Design review of a nanobody against a bacterial KTSC domain-containing protein

The target is a bacterial KTSC domain-containing protein: MTIEWINVRSSAIRKIGYDSSSSRMYIDFEDSDPYYTYCGVPQDVFSAFVTAQSVGSHYHQYIKDRYDC

The starting nanobody, numbered sequentially along its chain, is: QVQLVETGGGLVQAGGSLRLSCAASGRTISGYVLAWFRQAPGTEREFVALIIISVVIQYADSVKGRFVISRDNDKNMAYLQMNSLKSEDTAIYYCGAMQMAADRPLTEQETYEYWGQGTQVTVSS

Backbone model:
């Protein structure tokens, strides 16, 4: 179990974490509790998210409500 | 402020191996994109490898299968293991770091915020 974090420049999200052994993703939103946890997130979904042109827009379109534990 | 220092360069015979290290200080490099670039005499600086996290890595075609980038966030280090070295790999190797941001080409040197001074790698036949 090792969570790897990447800092992002976004008004809504401070950093995104991923644990590849469990396919779990963690989002540290700017204005809320330190971490939200997402389950069943494949590596290619995580990769597309952190490399997206707009991390915030990508979250709402592709992540939100789709990987709830 | 992040300071980067490359070590491990030197003279090596073709077919040999070297391991480059990039020591960071000032702040933790955890959460930064890390990359290696190189510049040979008479050529432009070119991308070699980058690592976002351990499962999100990209290599230049010319080094795929021979070079391995890695990072150790606890030691504040990045590494480049170079195997099966060729004379074409002779260059000054630079370690770079940046914070992820939208619409940034990760393989272009202009995108990176911090750089080391470089370490020379010379591959003899």
């Amino acid at each position: 179990m090792t969570i790897e974090w990447i800092n992002v420049r976004s008004s809504a999200i401070r950093k995104i974490g991923y644990d590849s052994s469990s396919s779990r993703m963690y989002i540290d939103f700017e204005d809320s509790d330190p971490y939200y946890t997402y389950c069943g997130v494949p590596q290619d979904v995580f990769s597309a998210f952190v490399t997206a042109q707009s991390v915030g827009s990508h979250y709402h379109q592709y992540i939100k409500d789709r990987y709830d534990c | 402020q992040v300071q980067l220092v490359e070590t491990g360069g030197g003279l090596v015979q073709a077919g040999g191996s070297l391991r480059l290290s990039c020591a960071a200080s000032g702040r933790t490099i955890s959460g930064y994109v890390l990359a290696w670039f190189r510049q040979a005499p008479g050529t432009e600086r070119e991308f070699v490898a980058l690592i976002i996290i351990s499962v999100v890595i990209q290599y230049a075609d010319s080094v795929k299968g021979r070079f391995v980038i890695s990072r150790d966030n606890d030691k504040n280090m990045a590494y480049l293991q170079m195997n099966s070295l060729k004379s074409e790999d002779t260059a000054i190797y630079y370690c770079g770091a940046m914070q992820m941001a939208a619409d940034r080409p990760l393989t272009e040197q202009e995108t990176y915020e911090y750089w080391g001074q470089g370490t020379q790698v010379t591959v003899s036949s």

All structures and outcomes here are computed predictions, and none has been tested experimentally.

The first candidate is Y32→H/I53→V/R104→I. In the starting template, Y32 of CDR1 grazes target I6, I53 of CDR2 rests against target E4, Y18 and F46, and R104 of CDR3 has no consistent partner. The substitutions are predicted to make binding weaker. No reliable pose emerges, so contacts cannot explain the loss, and the template stands.

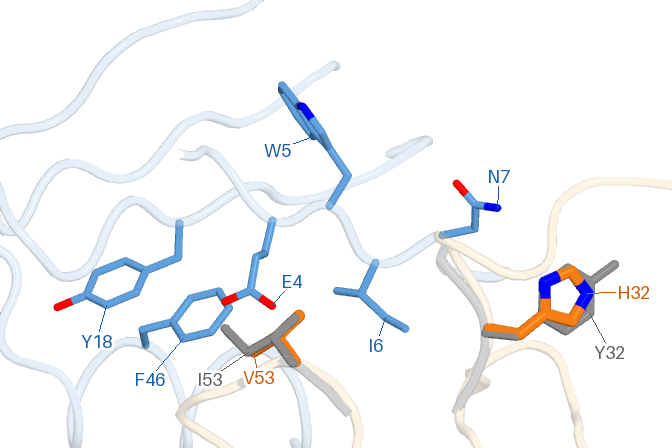
I53→V and Y32→H near target E4, I6, Y18 and F46, with old side chains gray, new ones orange and target residues blue. Each close-up shows one of several predicted models, with close polar atoms joined by dashes; the text counts only contacts that most of the models share.

V55→I alters a CDR2 valine lying against target Y18, S20 and Q43. Evaluated for its effect on binding, it receives a favorable prediction. Isoleucine keeps Y18 and Q43, while binder V33 reaches target I6, binder V56 reaches target V50, and binder M100 gains a backbone hydrogen bond with target N7. The extra carbon may seat the loop more snugly. This candidate becomes the template.

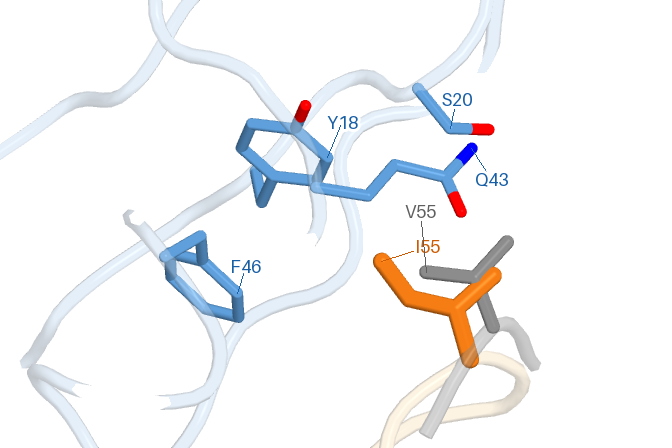
V55→I beside target Y18, S20, Q43 and F46.

S54→T/M100→G/A101→I spans two loops. Binder S54 hydrogen-bonds to target E4, M100 covers target I6, V8 and V50 while pairing with the backbone of N7 and R9, and A101 only brushes R9. The variant is expected to associate more readily than the template, and replaces it. T54 keeps the E4 bonds. I101 takes over the methionine's packing and backbone pairing and also reaches target V55. A branched side chain at 101 probably suits this nonpolar patch better, although no substitution is tested alone.

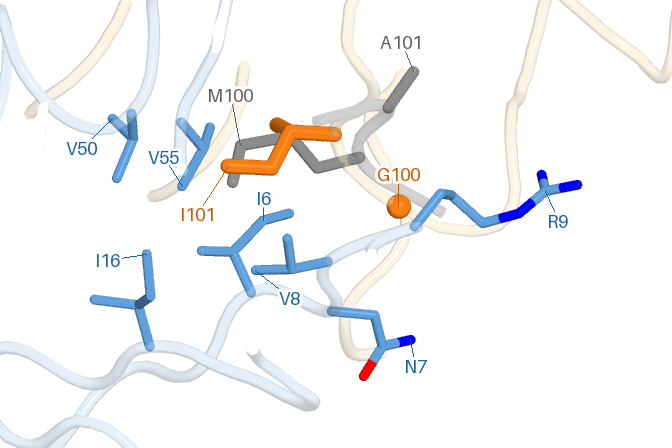
M100→G and A101→I near target I6, N7, V8, R9, V50 and V55.

Y32→N/G100→E/I101→H replaces that isoleucine and two lightly engaged binder residues, Y32 near target I6 and N7, and G100 near N7 and R9. The set makes predicted binding far weaker and is dropped. E100 forms a salt bridge with R9, and H101 keeps the backbone pairing and bonds to the backbone of target V50 and A52. However, packing on V8 and V50 disappears, as do hydrogen bonds from binder G31 and Q99 to N7. The new polar contacts apparently cannot repay these losses.

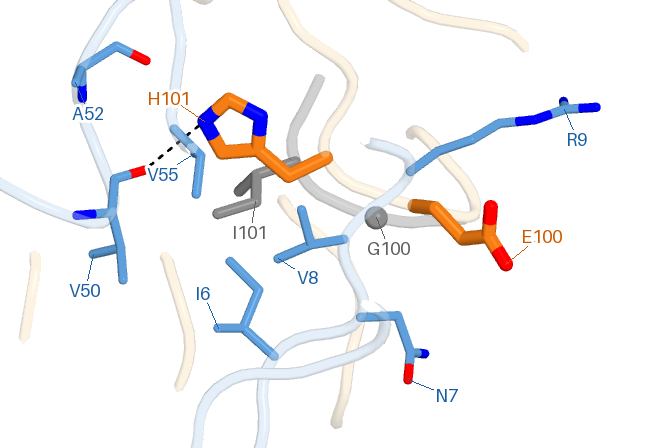
I101→H and G100→E near target I6, V8, R9, V50 and A52.

I53→A/I55→G/V56→E changes the nonpolar face of CDR2, where I53 meets target E4 and F46, I55 meets Y18 and Q43, and V56 meets F46, S47 and V50. The computed call on binding is strongly unfavorable, and the template stays. There is no dependable pose, but trimming two side chains and placing a charge near F46 plausibly dismantles the hydrophobic contact.

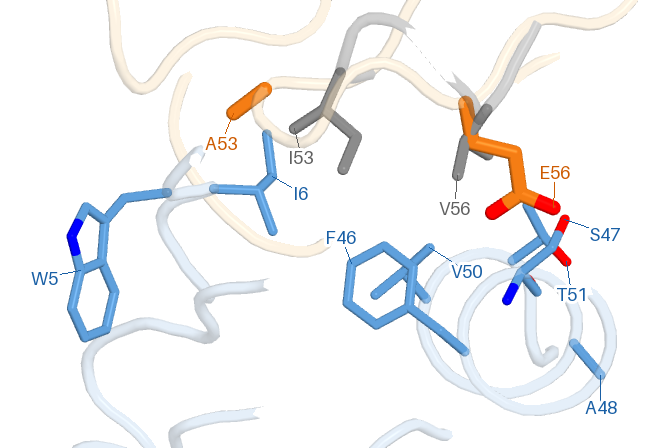
V56→E and I53→A, laid onto the template's pose, near target I6, F46, S47 and V50.

I55→D changes only the binder residue lying on target Y18 and Q43. This variant is expected to associate far less readily and is set aside. It cannot be placed with confidence, but the single substitution shows that the position is sensitive. A carboxylate is probably costly to strip of water against the tyrosine ring.

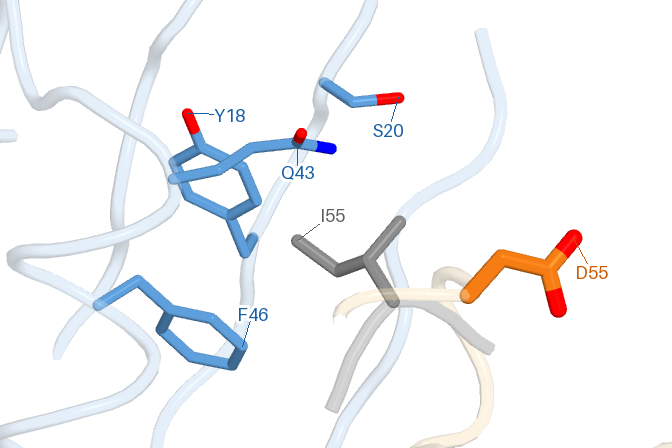
I55→D beside target Y18, S20, Q43 and F46.

In T54→S/Q99→G/I101→A, binder T54 bonds to target E4, the Q99 backbone bonds to target N7, and I101 fills the patch around target V8. The substitutions make modelled binding weaker and are not kept. All three positions retain their hydrogen bonds, but alanine gives up the isoleucine's packing, and binder D103 loses its bond to the backbone of target V55. The lost nonpolar contact is the likeliest cause.

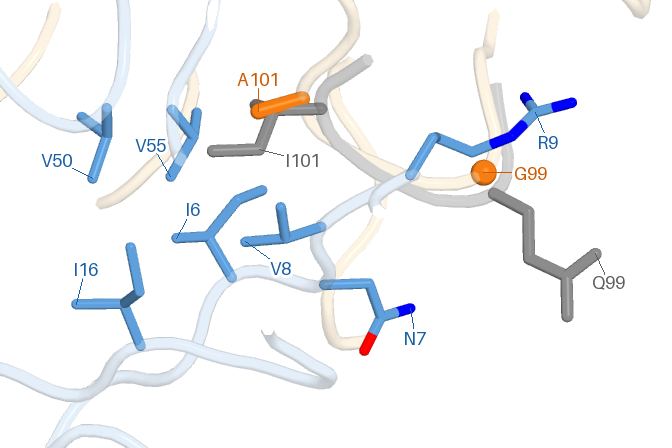
I101→A and Q99→G near target I6, N7, V8, V50 and V55.

R104→Q removes a binder charge that only skims target Q53. The predicted effect on binding is neutral, so the template keeps arginine. Glutamine finds no lasting partner, and the bond from binder D103 to target V55 is lost, which suggests that neither contact matters much.

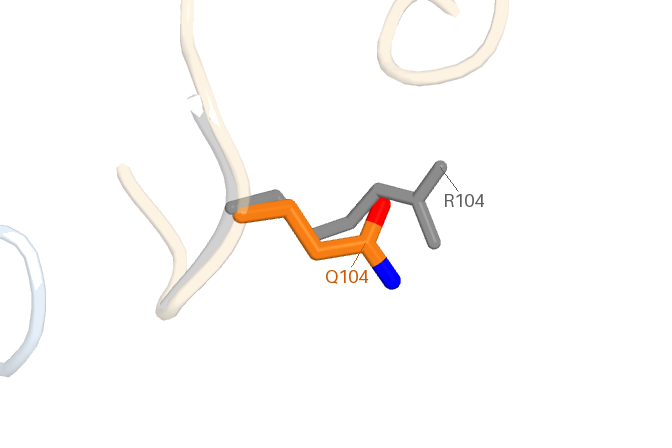
R104→Q, with no target residue close enough to be drawn.

G31→M/I55→R/D103→S involves all three loops. Binder G31 bonds through its backbone to target N7, I55 lies on Y18 and Q43, and D103 contacts target S54 and V55. The variant is predicted to associate far less readily, leaving the template unchanged. M31 adds packing on target W5, I6 and N7, but R55 trades its partners for S20, and S103 merely grazes Q53. Given the aspartate result, a charge at binder position 55 is the leading suspect.

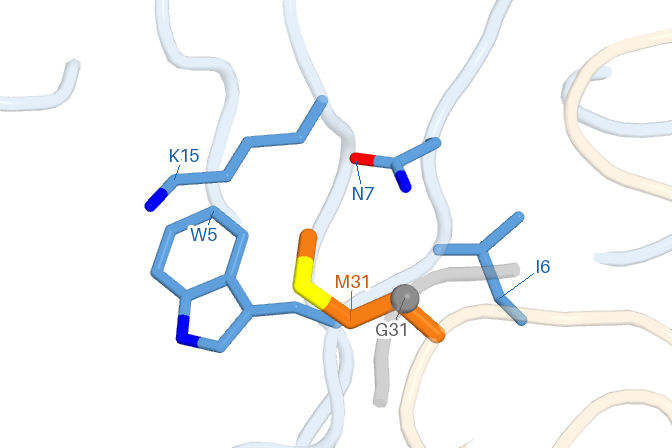
G31→M near target W5, I6, N7 and K15.

Y32→F/I55→V/G100→E shortens the residue on target Y18 and Q43 and changes two that lightly touch target N7. Together they make computed binding far weaker and are discarded. The valine keeps both partners and E100 again pairs with target R9, but binder G31 loses its bonds to N7 and I101 slips off target V8. Glutamate may disturb the fit along this stretch, though its effect is not isolated.

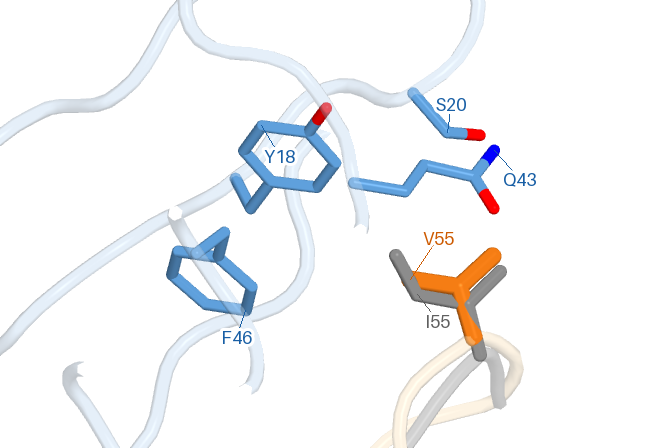
I55→V beside target Y18, S20, Q43 and F46.

T54→P/I55→T/I101→K replaces the binder's partners for target E4, for Y18 and Q43, and for the patch around V8. The predicted call is strongly unfavorable, and the template holds. Proline, which has neither a backbone NH nor a hydroxyl, loses the E4 hydrogen bonds. T55 contacts only target S20, and K101 keeps only target V55, with no backbone pairing. Damage at several anchors probably adds up.

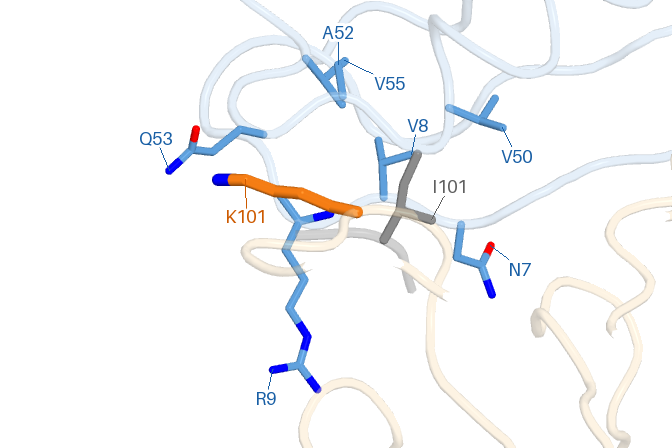
I101→K near target N7, V8, R9, V50 and V55.

D103→N neutralizes a binder residue that leans on target S54 and bonds to the backbone of target V55. The variant is expected to associate about as readily as the template, which is retained. Asparagine loses that bond but lies against target Q53 and S54, and binder Q99 gains contact with R9. This edge of the site seems tolerant.

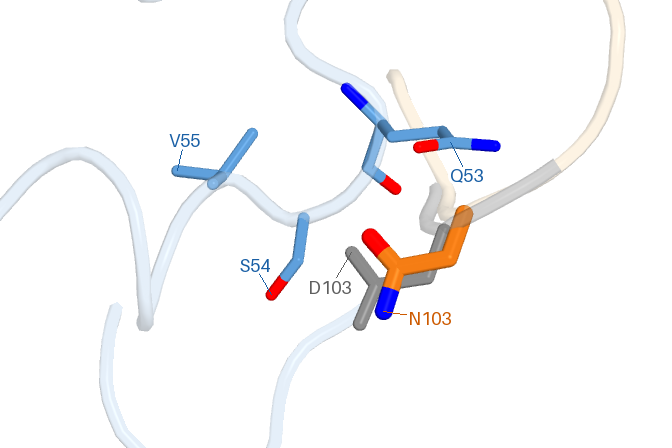
D103→N beside target Q53, S54 and V55.

I101→D changes just the side chain covering target I6, V8, V50 and V55. It is predicted to make binding weaker and is not adopted. Aspartate turns toward target R9 and S10 and bonds to the backbone of S10 and V55, abandoning most of the patch and its own backbone pairing with N7 and R9. This supports a preference for nonpolar bulk here.

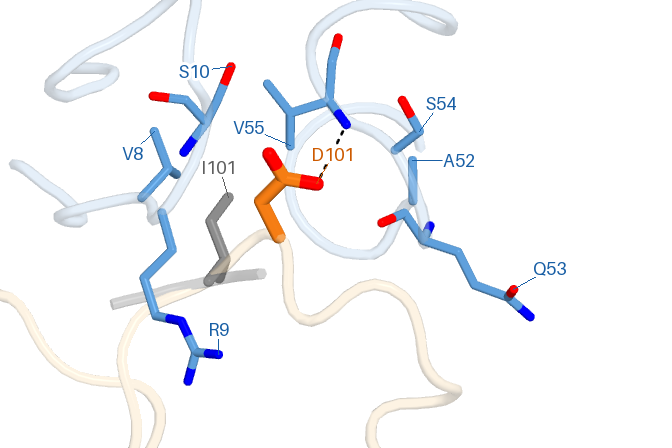
I101→D near target V8, R9, S10 and V55.

In I53→T/R104→Q/E113→D, binder I53 sits against target E4 and F46, R104 skims Q53, and E113 forms a salt bridge with R9. The computed call on binding is favorable, and all three enter the template. Each new residue keeps the same partners, while binder I55 gains target F46. The contacts do not clearly explain the gain. Since R104→Q was neutral alone, the other substitutions or the combination are likelier sources.

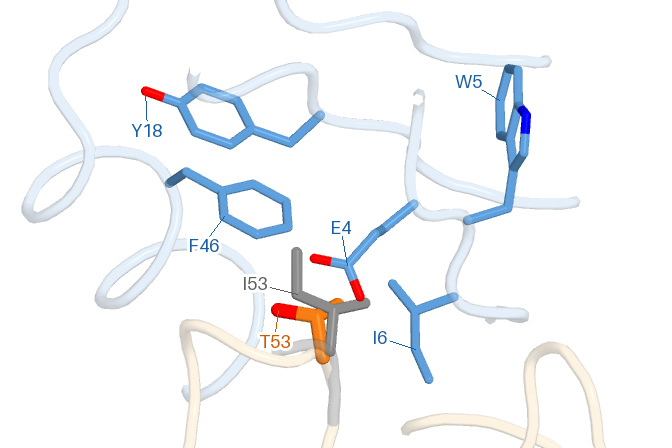
I53→T near target E4, W5, Y18 and F46.

T53→I/M98→L/A102→G alters binder T53, on target E4 and F46, and two residues by target R9, which M98 grazes and A102 rests against. The variant is predicted to associate more readily and becomes the template. I53 adds target W5, although binder I55 loses F46, and L98 stays marginal. G102 now makes a backbone-to-backbone bond with target V55, and binder D103 bonds to target S54. Glycine's flexibility may allow this closer approach, but the credit belongs to the set.

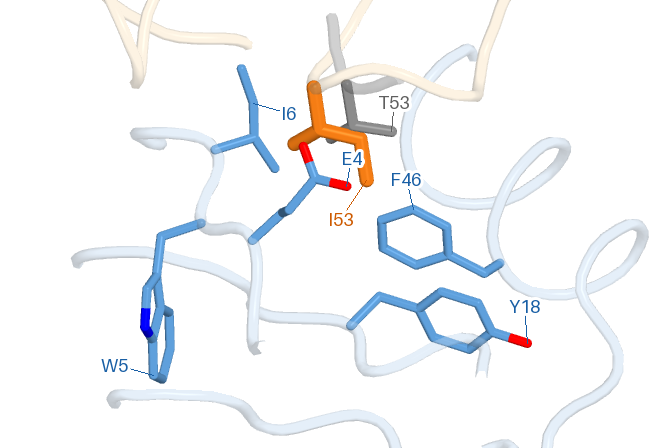
T53→I near target E4, W5, Y18 and F46.

Y32→T/I53→W/L98→Q enlarges the residue on target E4, W5 and F46. Binder Y32 only brushes target I6 and N7, as L98 does R9. The substitutions make predicted binding far weaker and are rejected. Tryptophan additionally reaches target I6, G17 and Y18, but the pose shifts, breaking the backbone bonds from binder G31 to N7 and from T54 to E4. The large ring probably pushes the nanobody out of register.

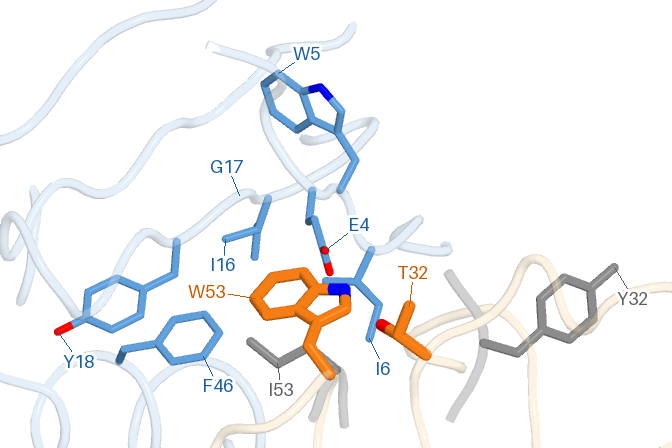
I53→W and Y32→T near target E4, W5, I6, G17, Y18 and F46.

The best design carries S54→T/V55→I/M98→L/M100→G/A101→I/A102→G/R104→Q/E113→D. It has a confidently modelled interface and is predicted to bind far better than the starting nanobody. Its sequence is: QVQLVETGGGLVQAGGSLRLSCAASGRTISGYVLAWFRQAPGTEREFVALIIITIVIQYADSVKGRFVISRDNDKNMAYLQMNSLKSEDTAIYYCGALQGIGDQPLTEQETYDYWGQGTQVTVSS

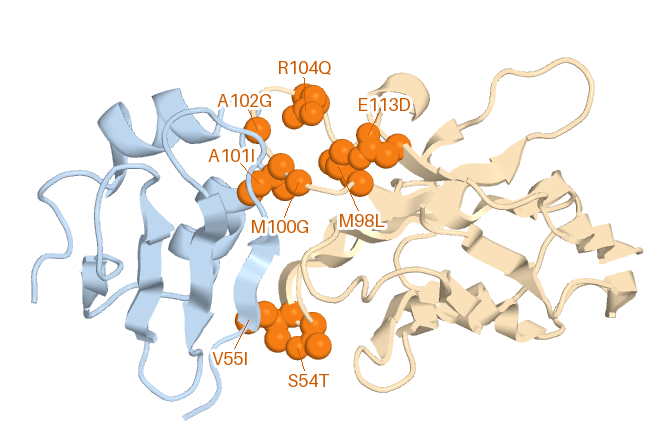
The whole final complex, with the target pale blue, the binder pale orange and side chains that differ from the start as orange spheres.

The predictions favor two nonpolar anchors. One is binder I101, which covers target I6, V8, V50 and V55 and is flanked by glycines in the best design. The other is CDR2, with I55 on target Y18 and Q43, V56 on F46, S47 and V50, and I52 on I6 and V50. Binder position 53 accommodates isoleucine or threonine against target E4 and F46.

Around these anchors, the favored designs keep backbone hydrogen bonds from binder G31, Q99 and I101 to target N7 and from I101 to R9, a small hydroxyl side chain at 54 for target E4, and an acid at 113 for R9. The best also bonds G102 to the backbone of target V55, while binder positions 103 and 104 tolerate neutral amides.

The predictions argue most directly against aspartate at binder positions 55 and 101. From combined substitutions, and so less certainly, they also disfavor other polar or very small residues there, glutamate at 56 or 100, proline at 54 and tryptophan at 53. Every candidate replacing binder Y32 fares worse, though none isolates it. Added salt bridges or packing bring no predicted benefit when the anchors or backbone bonds are lost alongside them.